A face made mostly of beta strands poses a mixed chemical problem: its hydrophobic side chains lie among polar and charged ones, and a binder has to cover the former while making up for any water it strips from the latter. Here that face belongs to a DUF736 domain-containing protein from Alphaproteobacteria, and its partner is a helical minibinder of 87 residues.

Target sequence: MAQIGTFTAKDGSYTGTIRTMTINVKAQLIPNKDKGSDGAPDFRLYAGGAELGAAWRQDSKDGERAYLAVKLDDPSFAAPVRAAFFENEKEGTGVMVWNRAKASA

Starting binder: SEELDREFRLTADEVLYLANLLIEADGDPKEFLRRARRMDRRSAAARRAHRIVMEIERRTGGSDDRTHAAIVGLVGASAERLLRENQ

Predicted structure:
């Protein structure tokens, strides 16, 4: 009963499903090839043709298992939602783990 | 990694807790460990997650980078397992 989604890689993009308390939609992570600055996202996240958010790669020490810092934002959210996306390049898959809004460090 | 997942078998709540710490640390291993060392006693998931991070830190000899990388691998592997076992 995790608030997470499974994605499958295809041609550099990921396609899968996002399930949250208020969302159950098909989604795509698409590489942002035109990165003009250090702050530009590495991926854009789309759901139903609408841009829902963006993702920034966080490289691991060895570079084989990276994760993405994801930000989701939609008018129906009380605040932007942050998530982590764990890539598995060997399997051609990824999983997105959604962060609850009230979490504190 | 799959080896750590077999050993620790994180629950969904533990995965979410650790993923949140990773997100809050914004990719910085030192910041992740600083946050993880602050024991959060409000839930069983937080308490177990704290113990697991401390144990992995011990195994890496206190290396921030290696501990952070191990936790990323553990969380990812556990999340994948949880999704495959029960959609």
């Amino acid at each position: 009963m995790a608030q997470i989604g499974t994605f499958t890689a295809k041609d550099g993009s990921y396609t899968g499903t996002i399930r949250t308390m208020t969302i159950n939609v098909k989604a795509q992570l698409i590489p942002n090839k035109d990165k003009g600055s250090d702050g530009a996202p590495d991926f854009r996240l789309y759901a139903g043709g609408a841009e829902l958010g963006a993702a920034w790669r966080q490289d691991s020490k060895d570079g084989e298992r990276a994760y993405l810092a994801v930000k989701l934002d939609d008018p129906s959210f009380a605040a932007p939602v942050r998530a982590a996306f764990f890539e598995n390049e060997k399997e051609g898959t990824g999983v997105m783990v959604w962060n609850r809004a009230k979490a504190s460090a | 990694s799959e080896e750590l997942d077999r050993e620790f078998r994180l629950t969904a709540d533990e995965v979410l807790y650790l993923a949140n710490l990773l997100i809050e640390a914004d990719g910085d291993p030192k910041e992740f460990l600083r946050r993880a060392r602050r024991m959060d006693r409000r839930s069983a998931a937080a308490r177990r997650a704290h113990r697991i991070v401390m144990e992995i830190e011990r195994r890496t000899g206190g290396s921030d980078d290696r501990t952070h990388a191990a936790i990323v691998g553990l969380v990812g592997a556990s999340a994948e397992r949880l999704l495959r076992e029960n959609q």

All structures and outcomes here are computed, from predicted complexes assessed at the interface, and none is measured. Each step edits the reference, meaning the best binder so far.

Step 1. Binder Leu22, on helix 2, rests against target Phe86, while binder Arg66, on helix 5, has no lasting contact. What does L22M+R66Y do to the interaction?

Prediction: It loosens it. The variant cannot be placed reliably on the target, and neither edit can be blamed alone.

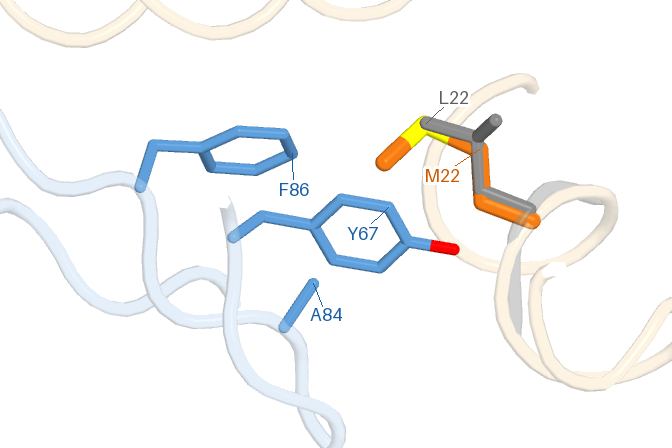
L22M, laid onto the reference pose, with the old side chain gray, the new one orange and target Tyr67, Ala84 and Phe86 blue. The close-ups each come from a single predicted structure, whose polar contacts are dashed; the discussion ignores those that don't recur across predictions.

Step 2. Binder Asp26, in a loop, grazes target Gln58, and binder Ala77, on helix 5, grazes target Arg65. Does D26N+A77L hurt binding?

Prediction: Yes, it hurts modelled binding. Asn26 brushes target Gln58, Tyr67 and Ala69, Leu77 stays marginal, and the backbone of binder Gly27 gains a hydrogen bond to target Tyr67. These contacts do not explain the loss.

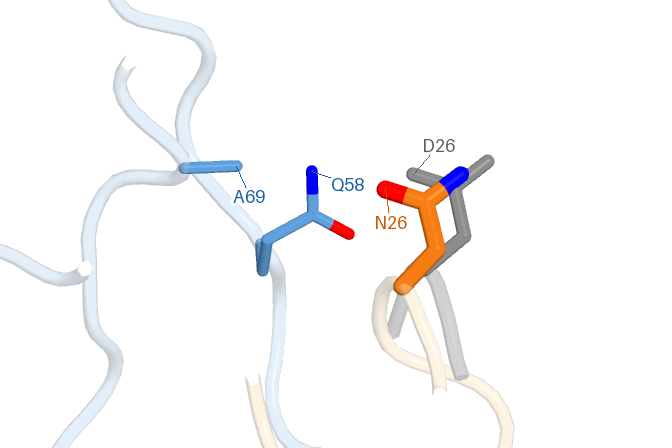
D26N beside target Gln58 and Ala69.

Step 3. Binder Gly27, a loop residue, lies just within reach of target Gln58 and Tyr67. Could G27L boost binding?

Prediction: No, it likely reduces binding greatly. No dependable bound arrangement emerges. The loop may need glycine's small size or backbone freedom.

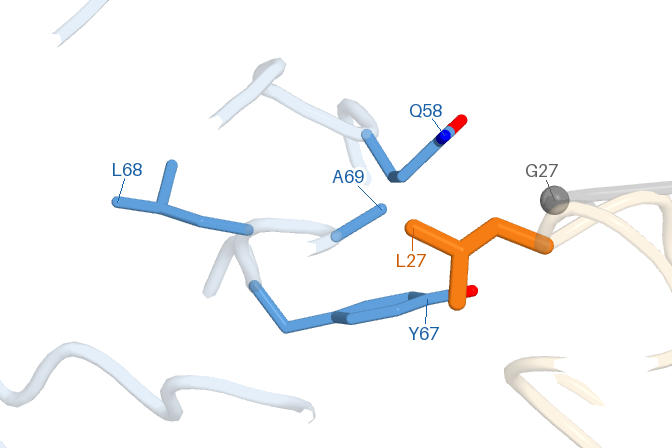
G27L, laid onto the reference pose, near target Gln58, Tyr67, Leu68 and Ala69.

Step 4. Binder Ile23, on helix 2, lies against target Arg82, Ala83, Ala84 and Asn99, and its backbone hydrogen-bonds to that arginine. How is I23V expected to compare with the reference?

Prediction: Binding is likely impaired. The binder's placement becomes uncertain. Valine is one carbon shorter and may fill this patch less completely.

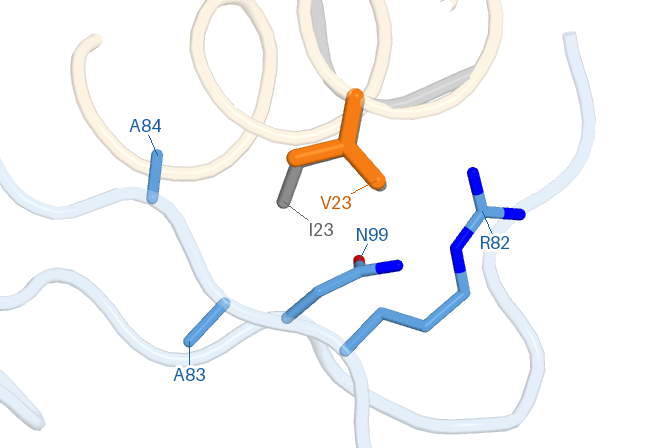
I23V, laid onto the reference pose, with target Arg82, Ala83, Ala84 and Asn99.

Step 5. Binder Gly76, on helix 5, lightly touches target Arg65, Phe86 and Val95. Tighter or looser binding after G76V?

Prediction: Much looser. There is no trustworthy pose to inspect, but a branched side chain plausibly keeps the helix from lying close to the strands.

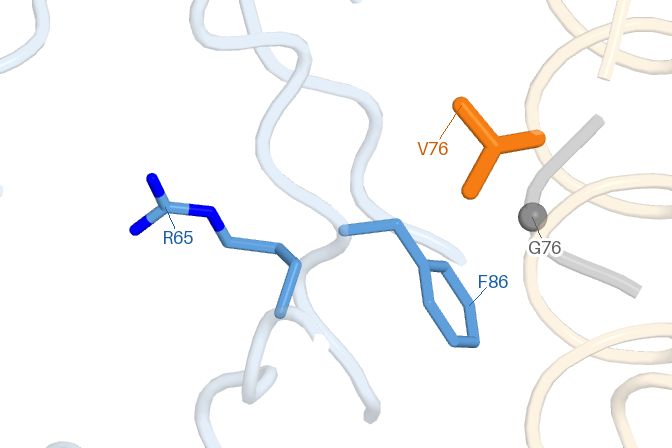
G76V near target Arg65 and Phe86.

Step 6. Binder Asn20, on helix 2, touches and hydrogen-bonds to target Asn99, and binder Asp65, on helix 5, leans on target Lys61. Would N20E+D65S disrupt binding?

Prediction: Yes, modelled binding suffers. Glu20 still touches target Asn99 but loses the hydrogen bond, and Ser65 makes no consistent contact. Either loss could contribute.

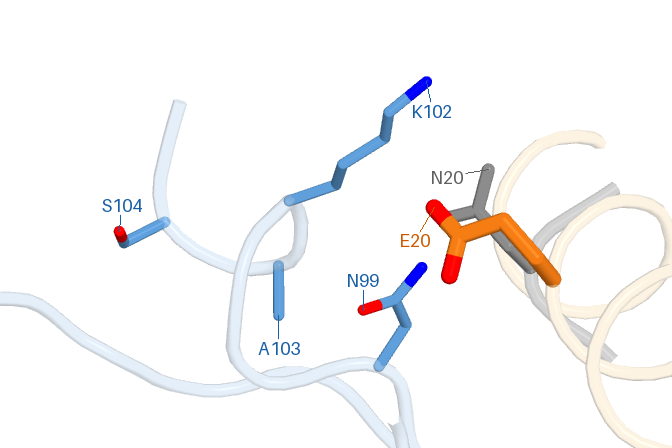
N20E with target Asn99, Lys102, Ala103 and Ser104.

Step 7. Binder Glu80, on helix 5, forms a salt bridge with target Arg65, hydrogen-bonds to target Asn88 and lies against target Asn88 and Val95. What does E80H do to the interaction?

Prediction: It tightens it, and E80H is carried forward. His80 nestles against target Asn88, Thr93, Gly94 and Val95, hydrogen-bonding to Thr93 and the backbone of target Phe86. A ring that both packs and bonds seems to outweigh the salt bridge, along with other lost contacts: binder Asn20's hydrogen bond to target Asn99, and the packing of binder Val72 and Leu83 against target Phe86 and Ile4, respectively.

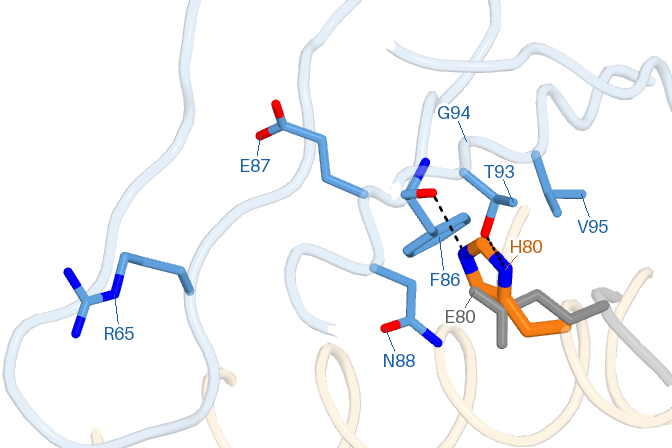
E80H among target Arg65, Phe86, Asn88, Thr93, Gly94 and Val95.

Step 8. Binder Leu16, on helix 2, sits against target Ala2 and Ile4. Does L16W hurt binding?

Prediction: No, computed binding is essentially unchanged, and the edit is not kept. Trp16 retains only target Ala2, while binder Asn20 regains its hydrogen bond to target Asn99 and binder Asp65 meets target Lys61. Gains and losses may cancel.

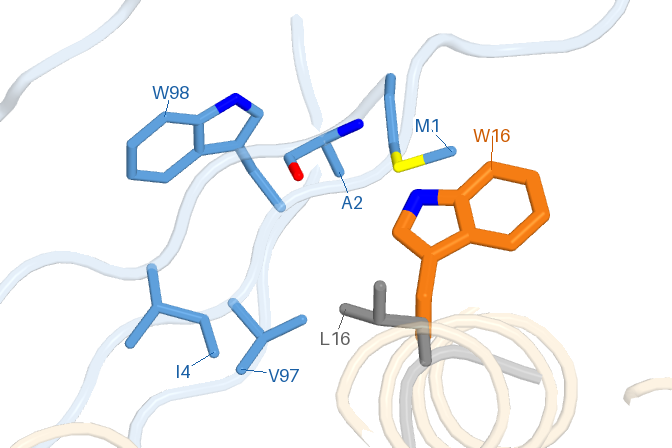
L16W near target Ala2, Ile4, Val97 and Trp98.

Step 9. Binder Ala69, on helix 5, skims target Ser60, Gly63 and Glu64, while binder His80 bonds to target Thr93 and the Phe86 backbone. Could A69D+H80M boost binding?

Prediction: No, it likely reduces binding. Asp69 touches target Ser60 but brings its negative charge close to target Asp62. Met80 keeps only target Val95 and forms no hydrogen bonds. Repulsion and lost bonding are both plausible causes, which this pairing cannot separate.

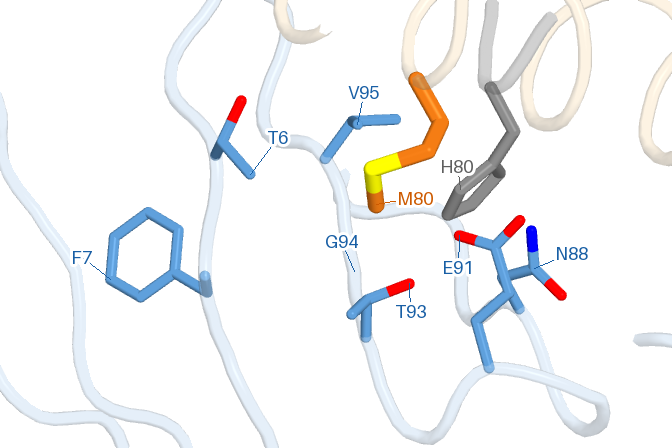
H80M with target Asn88, Thr93, Gly94 and Val95.

Step 10. Binder Arg84, on helix 5, makes glancing contact with target Asn88 and Glu91. What binding outcome is expected for R84N?

Prediction: Likely impaired relative to the reference. Asn84 has no stable partner on the target. The long, positive arginine probably offers an attraction to target Glu91 that a short, neutral amide cannot.

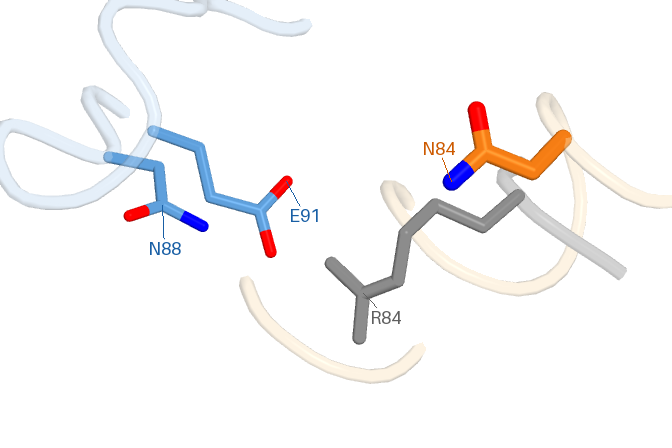
R84N beside target Asn88 and Glu91.

Step 11. In the current reference, binder Gly76 only brushes target Phe86. Tighter or looser binding after G76L?

Prediction: Much looser. The binder finds no convincing placement. As with valine, the likely trouble is bulk where helix 5 closely approaches the target.

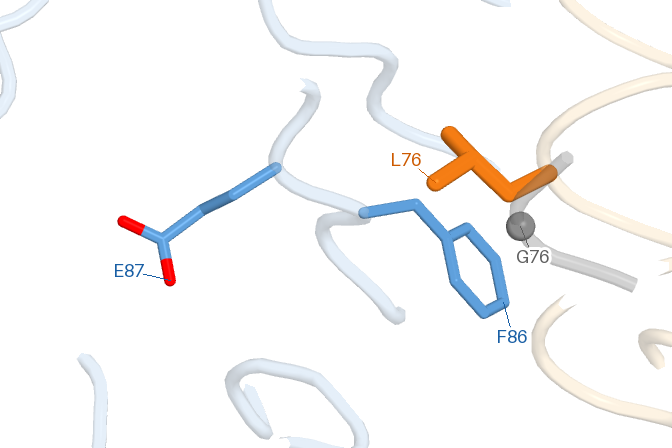
G76L near target Phe86 and Glu87.

Step 12. Binder Gly27 still skims target Gln58 and Tyr67. Would G27L disrupt binding now that the binder carries His80?

Prediction: Yes, modelled binding is weakened. Leu27 settles against target Gln58, Tyr67 and Ala69, and binder Val72 and Leu83 recover target Phe86 and Ile4, respectively. The added contacts do not account for the decline, which may reflect strain in the loop.

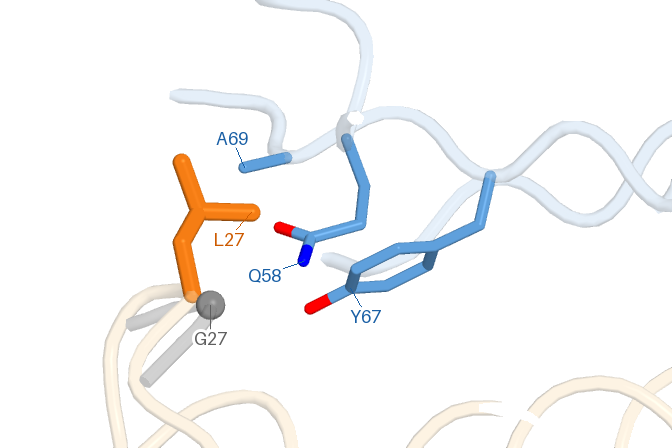
G27L with target Gln58, Tyr67 and Ala69.

Step 13. Binder Leu22 lies against the ring of target Phe86. What does L22I do to the interaction?

Prediction: It tightens it, and L22I joins E80H in the reference. Ile22 rests on target Tyr67, which also gains a hydrogen bond with the backbone of binder Gly27. Branching nearer the backbone than leucine, isoleucine may seat helix 2 and the adjoining loop better against this aromatic patch.

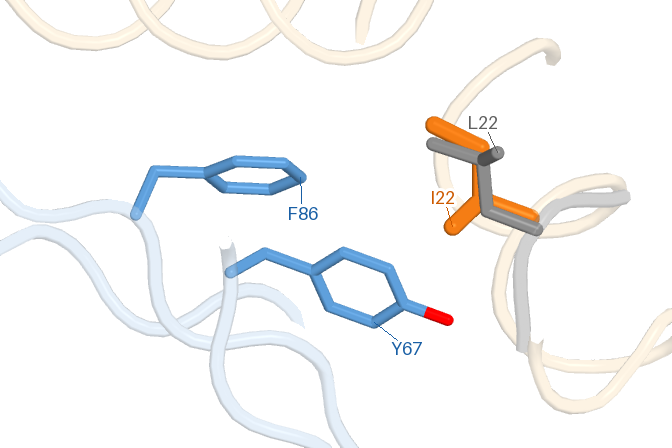
L22I beside target Tyr67 and Phe86.

Step 14. Binder Arg66 makes no persistent contact with the target. Does R66M hurt binding?

Prediction: No, computed binding is about the same, and the reference stands. Met66 is equally unengaged, which suggests that this side chain contributes little to the interface.

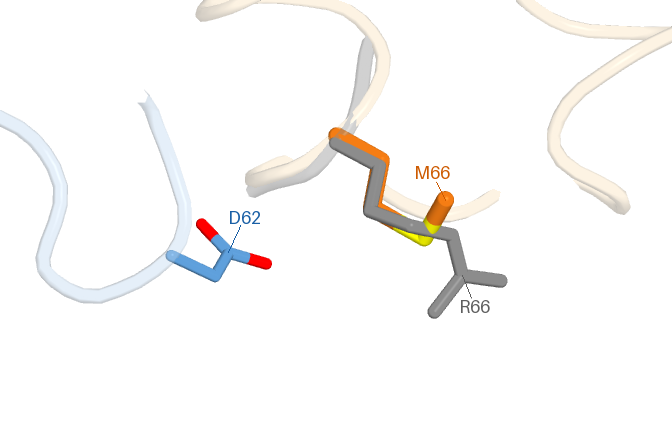
R66M with target Asp62.

Step 15. Binder Ala79, on helix 5, sits against target Val95. Could A79W boost binding?

Prediction: No, it likely reduces binding sharply. Trp79 spreads over target Ile4, Val95 and Val97, but binder His80 loses its hydrogen bond to target Thr93. The large ring probably disturbs the fit of the helix, despite reaching more hydrophobic surface.

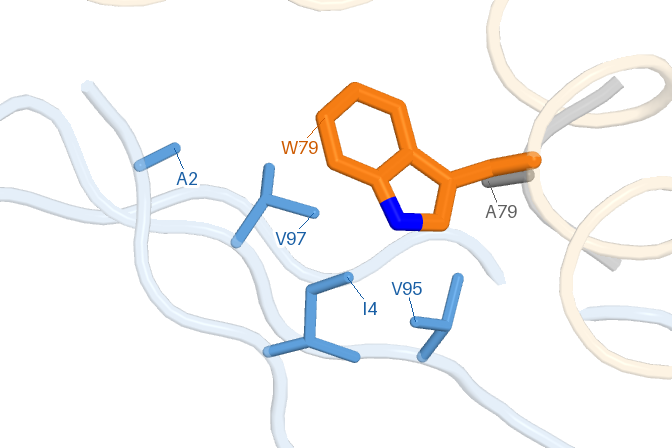
A79W among target Ala2, Ile4, Val95 and Val97.

Step 16. In this reference, binder Asp65 only just reaches target Lys61. How is D65E expected to fare?

Prediction: Likely comparable to the reference, so the aspartate stays. Glu65 holds no regular contact, while binder Asn20 comes to rest on target Asn99. The charge is preserved, and the extra length seems to matter little.

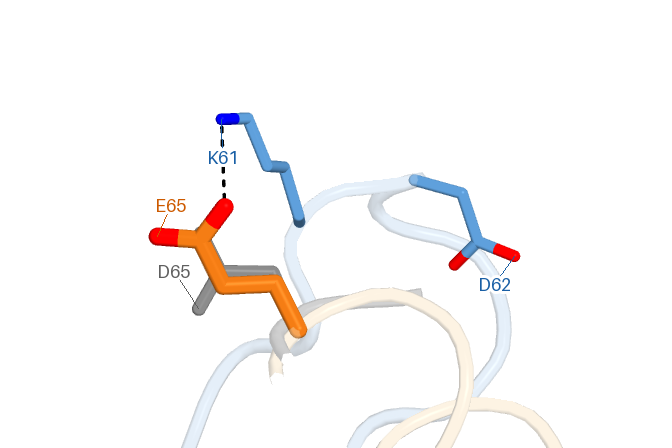
D65E near target Lys61 and Asp62.

Step 17. Binder Gly76 remains in faint contact with target Phe86. Tighter or looser binding after G76V, with binder Ile22 and His80 in place?

Prediction: Much looser. Binder Val76 and Ala19 both meet target Phe86, and binder Asn20 meets target Asn99. These gains leave the drop unexplained, though valine may wedge apart surfaces that glycine allows to close.

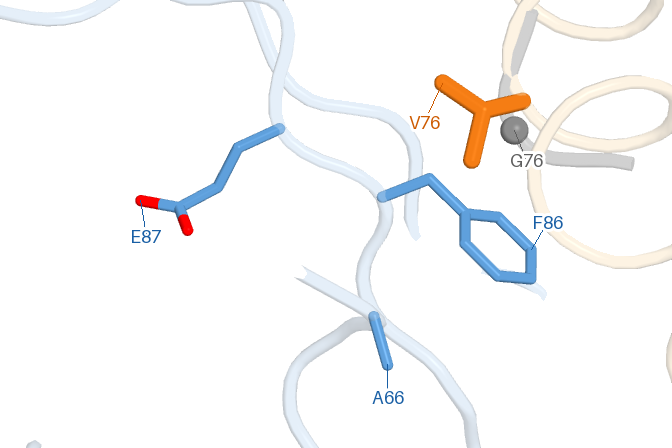
G76V with target Ala66, Phe86 and Glu87.

Step 18. Binder Glu24, on helix 2, grazes target Arg82, and binder Ala69 grazes target Ser60. Would E24Y+A69Y disrupt binding?

Prediction: No, it enhances modelled binding, and both edits are kept. Tyr24 lies against target Arg82 and Asn99. Tyr69 covers target Gln58, Asp59, Ser60, Arg65 and Tyr67 and hydrogen-bonds to the Asp59 backbone. Binder Asp65 also gains a hydrogen bond to the backbone of target Lys61. The rings appear to fill open space beside polar residues, but neither edit can be credited alone.

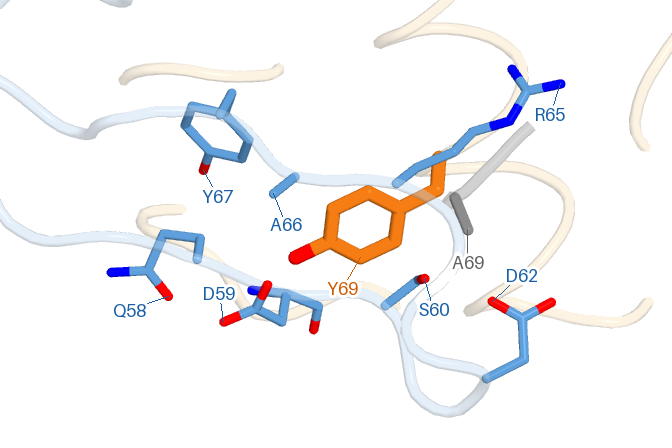
A69Y among target Gln58, Asp59, Ser60, Arg65 and Tyr67.

The best design overall carries L22I+E24Y+A69Y+E80H. It ranks far above the start, and its interface is predicted with confidence.

Final binder: SEELDREFRLTADEVLYLANLIIYADGDPKEFLRRARRMDRRSAAARRAHRIVMEIERRTGGSDDRTHYAIVGLVGASAHRLLRENQ

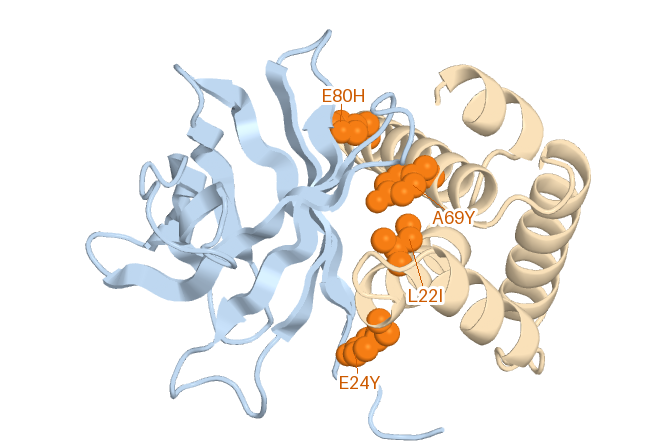
The final complex, with the target pale blue, the binder pale orange and side chains that differ from the start as orange spheres.

Against this target, the predictions favor a hydrophobic center supplied by binder helices 2 and 5. Binder Ile22 and Val72 cover target Tyr67 and Phe86, and binder Val75 adds to the Phe86 contact. Binder Ile23, preferred over valine, spans target Arg82 to Ala84. Binder Ala19 meets target Val97, while binder Ala79 and Leu83 meet target Val95.

Around that center, they favor side chains that combine packing with polar chemistry: histidine at binder position 80, bonding to target Thr93 and the Phe86 backbone, and tyrosines at binder positions 24 and 69, tested only together. Binder Arg84, which forms a salt bridge with target Glu91 in the final model, is preferred over asparagine. Binder positions 16, 65 and 66 tolerate the single edits tried.

The predictions disfavor bulk in place of binder Gly27, Gly76 or Ala79, even when it adds contacts. More tentatively, because the evidence comes from paired edits, they also disfavor placing an acid near target Asp62 or giving up the hydrogen bonds of binder His80.